# A minibinder against the endonuclease PdeM

A glutamate on a strand of the target, flanked by hydrophobic side chains, marked the site where the binder's first helix began. The target was the ligase-associated DNA damage response endonuclease PdeM from Verrucomicrobiota, and the binder was a 66-residue minibinder.

Target sequence: MEIFLGPTKVELLPGRAAFLTASKSLIVADLHLGKAATFRARGLAVPEGSNASDLSRLKTIANLKKPKQIVIAGDLFHSADGLSSSTIELFQKWLQMLELPVILTEGNHDRRSWFSRYRFPIDVTPQLKLDGLIVTHDPDDLPVSEYGIAGHLHPGIRIKESARQSLRITGFMVRDSKHLILPAFSQFTGTSPLKMSKEDQFFTEINGVISEIPSELTQT

Starting binder: GPMTFIQYVLRILELKRTGKVDAKELFALLIELHKAKHANDGSDRGRRAEAAARKRLNDSIARQLQ

All structures and binding outcomes here were predicted by computation, and none was measured. In the starting model, target Glu161 made backbone hydrogen bonds with binder Phe5 and Ile6. Helix 1 ran across target Ile159, Leu167 and Ile206, while helix 2 covered target Pro214 and Leu217.

Each variant was compared with the parent sequence, meaning the best design up to that point. All substitutions were in the binder, and three-digit residue numbers belong to the target.

## Both helices and the edge of Glu161

Carrying Lys16Gln and Ile31Val, the binder was predicted to bind better than the starting sequence. Lys16 in helix 1 had only grazed the target, whereas Gln16 lay against Val209 and Ser211 and hydrogen-bonded to the serine. Val31 in helix 2 kept the isoleucine's contacts with Pro214, Glu216 and Leu217. Elsewhere, Leu30 reached Leu217 and Lys37 formed a salt bridge with Glu161, while Thr4 lost its hydrogen bond to Glu161 and Leu13 left Ile213. The new polar contacts may have helped, but neither substitution was tested alone. Both were carried forward.

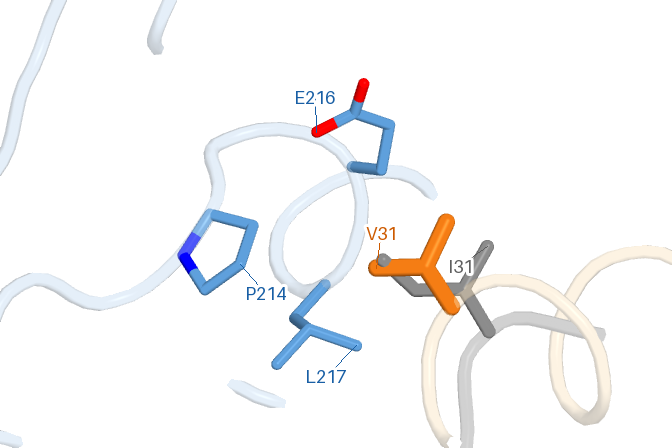
Ile31Val beside target Pro214, Glu216 and Leu217, with the old side chain in gray, the new one in orange and target residues in blue. Only one of the repeated predictions is pictured each time, with dashes for its possible hydrogen bonds; a bond that most other predictions lack is treated as absent in the text.

Applied to the parent sequence, Val9Met with Lys37Asn strongly disfavored predicted binding. Val9 in helix 1 had rested on Ile159, and Lys37 in helix 2 had paired with Glu161. The variant could not be placed reliably on the target, so crowding by methionine and loss of the charge remained only possible causes.

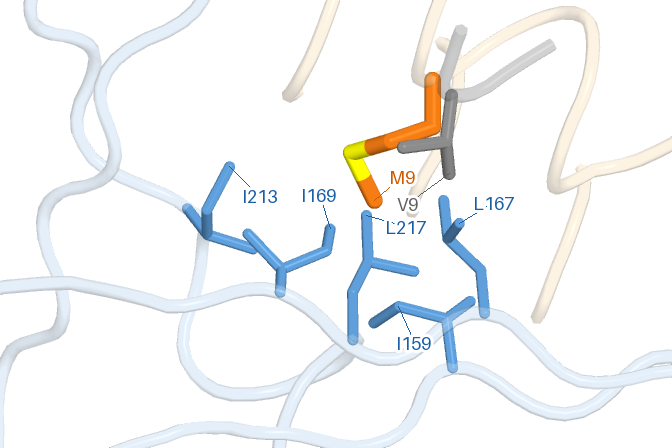
Val9Met among target Ile159, Leu167, Ile169, Ile213 and Leu217.

The expected effect of Lys37Ile on affinity was detrimental. Isoleucine gave up the salt bridge with Glu161 and found no stable contact, and Ile6 lost its contact with Gln165. Either the missing charge or a β-branched residue poorly suited to this helical position could have been responsible.

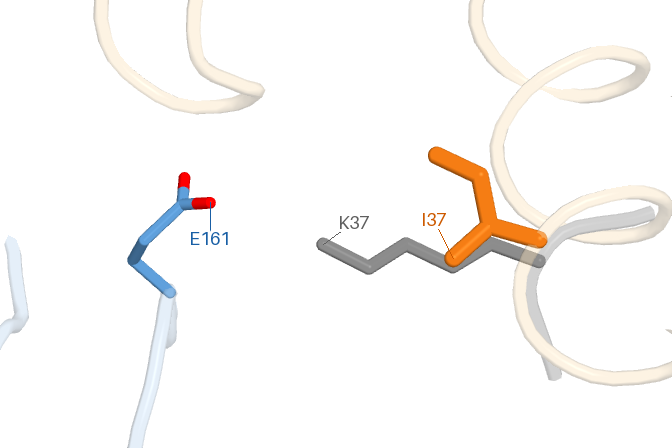
Lys37Ile with target Glu161.

Computed against the parent sequence, Phe27Ile with Lys37Tyr was strongly negative for binding. The Phe27 ring in helix 2 had covered Pro214 and Leu217, and aromatic rings generally sit well against proline. The variant removed both that ring and the charge facing Glu161, but gave no dependable structure to show which mattered.

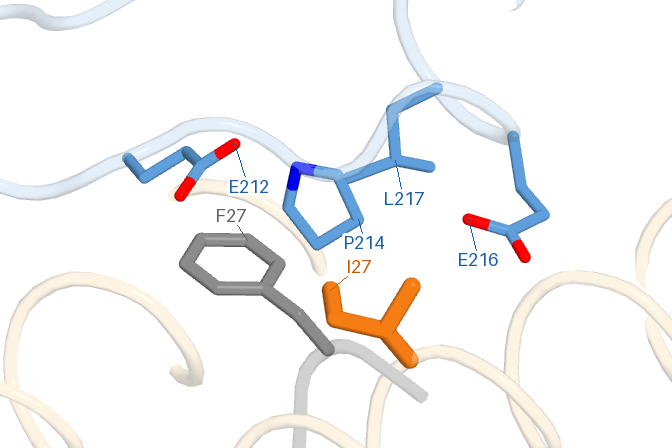
Phe27Ile near target Glu212, Pro214, Glu216 and Leu217.

## The start of helix 1

With Phe5Asp and Leu10Phe, the binder was predicted to bind worse than the parent sequence. Asp5 kept the backbone hydrogen bond to Glu161 but lost the packing on Ile159 and Leu217, and it put a negative charge beside the glutamate. Phe10 retained Leu167 and added Ile206. Contacts formed elsewhere with Ile213 and Leu217, yet Ile6 lost its hold on Glu161 and Gln16 its packing on Ser211. Charge repulsion was a plausible cause, though Phe10 could not be excluded.

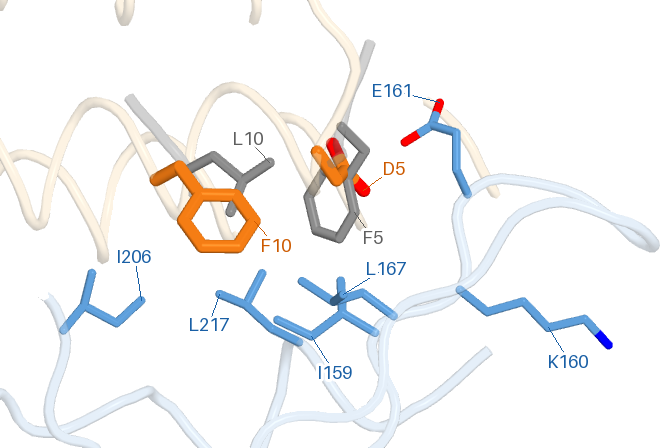
Phe5Asp and Leu10Phe with target Ile159, Glu161, Leu167, Ile206 and Leu217.

Introducing Ile6Val and Arg17Lys disfavored modelled binding. Besides its backbone hydrogen bond, Ile6 had nestled against Glu161, Gln165, Ser166 and Leu167, while Arg17, farther along helix 1, had touched Asn207. Both changes were conservative, yet no trustworthy pose emerged. Valine may have been too short to fill the isoleucine's place.

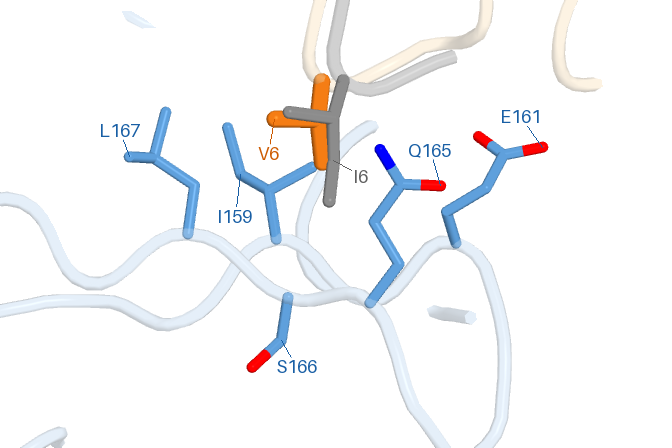
Ile6Val beside target Ile159, Glu161, Gln165, Ser166 and Leu167.

The predicted effect of Phe5Ile on affinity was highly beneficial. Ile5 kept the backbone hydrogen bond to Glu161 and gave up the ring's contacts with Ile159 and Leu217. His34 in helix 2 now met Leu217 and hydrogen-bonded to the Glu216 backbone, suggesting that a smaller, uncharged residue let that helix settle against the target. This variant became the parent sequence.

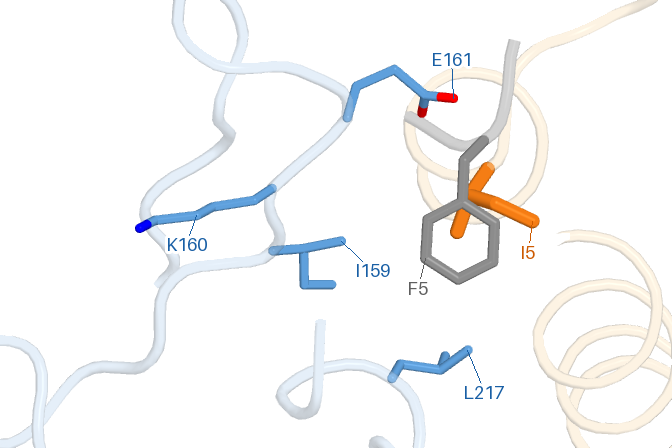
Phe5Ile with target Ile159, Lys160, Glu161 and Leu217.

## The hydrophobic surface from Ile159 to Pro214

Compared with the parent sequence, Leu13Trp was computed to be strongly negative for binding. Leu13 in helix 1 had contacted Thr204 and Ile206. Tryptophan also reached Leu167, Ile169 and Ile213, while Leu10 lost Leu167. More contact did not mean a better fit, perhaps because the large ring wedged the helix out of position.

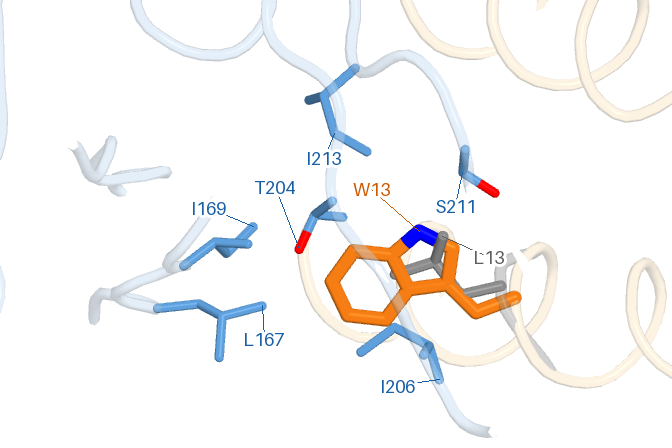
Leu13Trp among target Leu167, Ile169, Thr204, Ile206 and Ile213.

Carrying Ile6Asn and Phe27Met, the binder was expected to bind far worse than the parent sequence. Asn6 kept Leu167 and the backbone hydrogen bond to Glu161, and it gained Ile159, hydrogen-bonding to that residue's backbone. However, it no longer packed against Glu161, Gln165 or Ser166. Met27 touched only Pro214, where the ring had also covered Ile213 and Leu217. The new hydrogen bond apparently did not repay the lost packing.

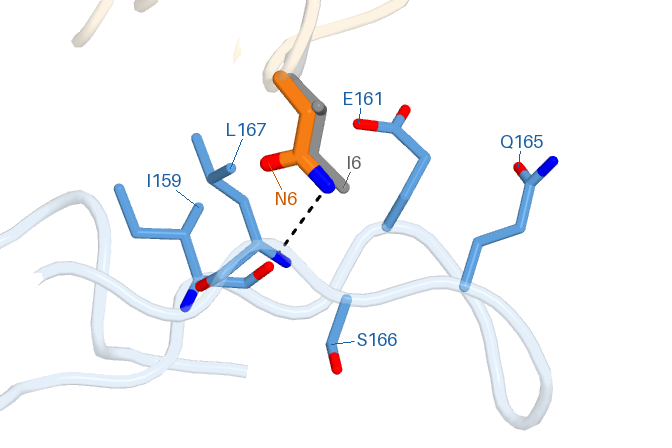
Ile6Asn beside target Ile159, Glu161, Gln165, Ser166 and Leu167.

## Around the Val209 strand and helix 2

Applied to the parent sequence, Gln16Asp with Phe27Ile heavily disfavored predicted binding. Gln16 had engaged Val209 and Ser211, and Phe27 had spanned Ile213, Pro214 and Leu217. The variant's position on the target was too uncertain to interpret. Phe27Ile had accompanied a similar result earlier, which cast suspicion on it without clearing the shorter, charged aspartate.

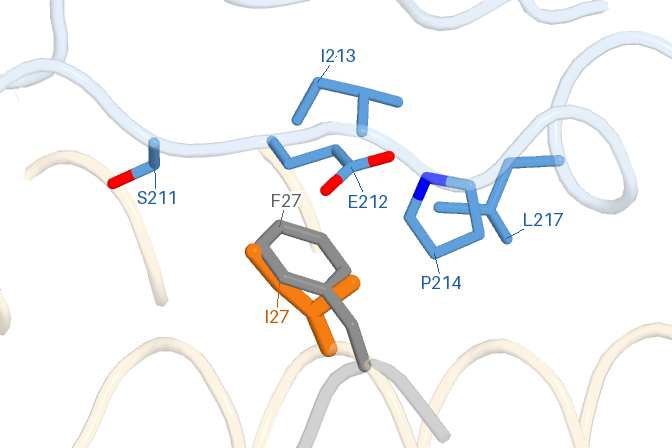
Phe27Ile near target Ser211, Ile213, Pro214 and Leu217.

The modelled effect of Gln16Tyr on affinity was detrimental. Tyrosine still lay against Val209 and Ser211 but made no hydrogen bond to the serine. The glutamine amide probably matched this partly polar strand better than a bulky ring did.

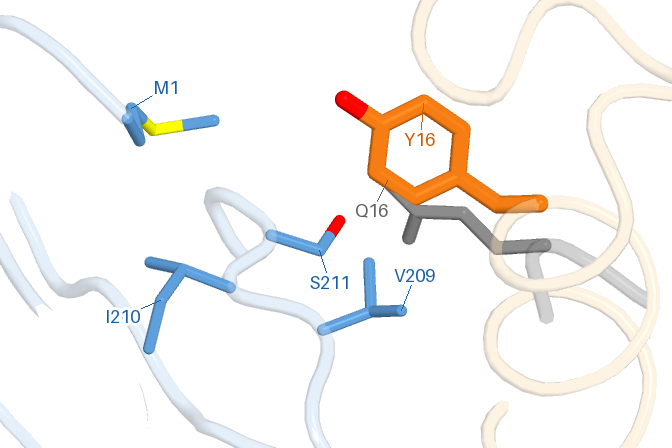
Gln16Tyr with target Val209, Ile210 and Ser211.

Computed against the parent sequence, Arg17Ala with Lys37Ala was about flat for binding, and the pair was not kept. Arg17 had leaned on Asn207, whereas Ala17 only brushed Ile206, Asn207 and Val209. Ala37 lost the salt bridge, and the hydrogen bonds from Gln16 to Ser211 and from His34 to Glu216 also disappeared. The contacts did not explain this tolerance. Those polar links may have been dispensable here, or one substitution may have offset the other.

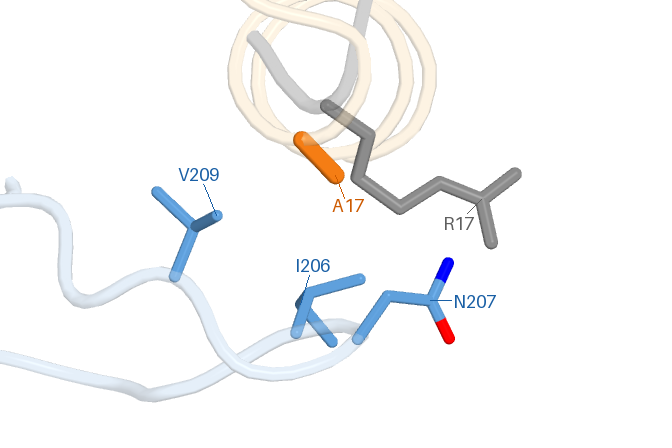
Arg17Ala beside target Ile206, Asn207 and Val209.

With Arg17Asn and Leu30Glu, the binder was predicted to bind far worse than the parent sequence. Arg17 had touched Asn207, and Leu30 in helix 2 had rested on Leu217. No reliable complex was obtained. Since position 17 had seemed to tolerate alanine, a carboxylate facing the target leucine was the likelier cause.

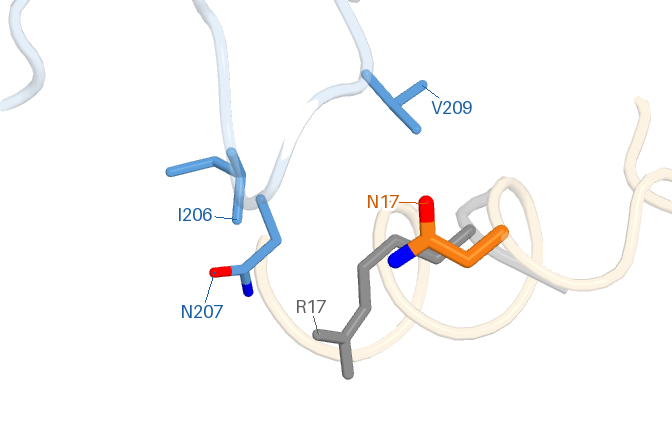
Arg17Asn near target Ile206, Asn207 and Val209, with the variant overlaid on the parent's pose.

Together, Leu13Ala and Arg17Ala favored modelled binding over the parent sequence. Ala13 kept Ile206 but left Thr204, and Ala17 contacted Val209 in place of Asn207. Leu10 shifted from Leu167 to Ile206, Phe27 traded Leu217 for Ser211, and Gln16 gained a hydrogen bond to the Ile210 backbone, while His34 lost its bond to Glu216. Small, helix-favoring side chains may have let helix 1 sit closer to the strand, consistent with the tryptophan result, although neither substitution was isolated. Both were carried forward.

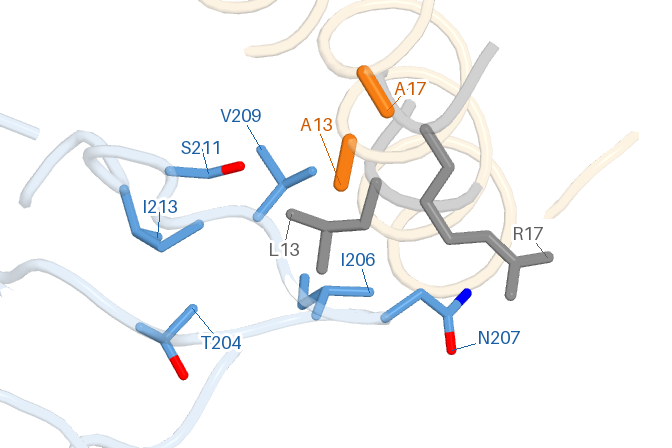
Leu13Ala and Arg17Ala with target Thr204, Ile206, Asn207, Val209 and Ser211.

Little effect on affinity was expected from Phe27Met with His38Arg, and the parent sequence was retained. Met27 kept Pro214 but lost Ser211 and Ile213. In helix 2, His38 had touched Ser162 and Thr220, whereas Arg38 lay along Gln219 and Thr220 and hydrogen-bonded to the latter's backbone. Ala17 left Val209, and Lys37 lost a hydrogen bond to the Glu161 backbone. Gains and losses may have cancelled, or methionine may have been tolerated, which would point to Ile6Asn in the earlier pairing.

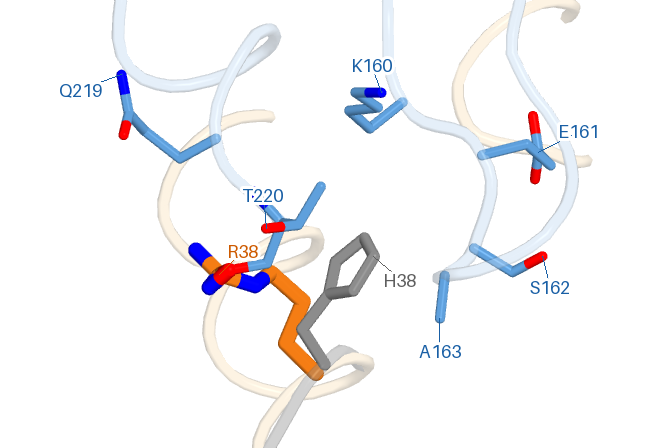
His38Arg near target Glu161, Ser162, Gln219 and Thr220.

## The whole interface

The best design carried Phe5Ile, Leu13Ala, Lys16Gln, Arg17Ala and Ile31Val. It was predicted to bind far better than the starting binder, with a confidently modelled interface.

Final binder: GPMTIIQYVLRIAELQATGKVDAKELFALLVELHKAKHANDGSDRGRRAEAAARKRLNDSIARQLQ

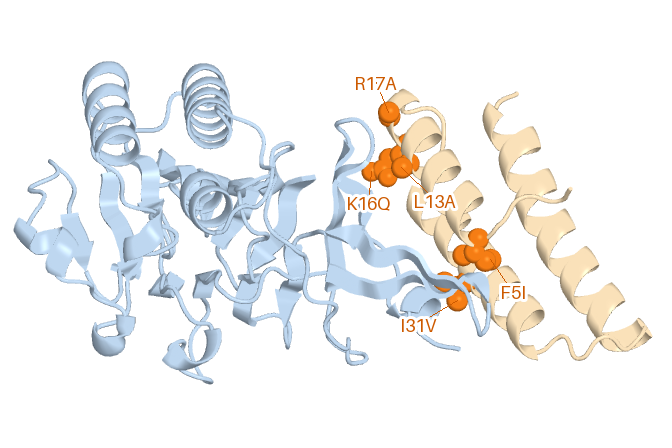
The final complex, with the target in pale blue, the binder in pale orange and side chains that differ from the start as orange spheres.

The predictions favored a binder that met target Glu161 through backbone hydrogen bonds at positions 5 and 6, with isoleucine at both. Along helix 1, they favored Val9 against Ile159, Leu10 against Ile206, small residues at 13 and 17 together, and a glutamine at 16 that could hydrogen-bond to Ile210 and Ser211. On helix 2, the preferred design covered Pro214 and Leu217 with hydrophobic Phe27, Leu30 and Val31, supported by hydrogen bonds from His34 to the target backbone. Lys37 paired with Glu161, though alanine was tolerated there alongside Arg17Ala.

The predictions disfavored tryptophan at 13, tyrosine at 16 and isoleucine at 37. On the weaker evidence of paired substitutions, they also argued against acidic residues at 5, 16 or 30, a shorter or polar residue at 6, methionine at 9 and isoleucine at 27.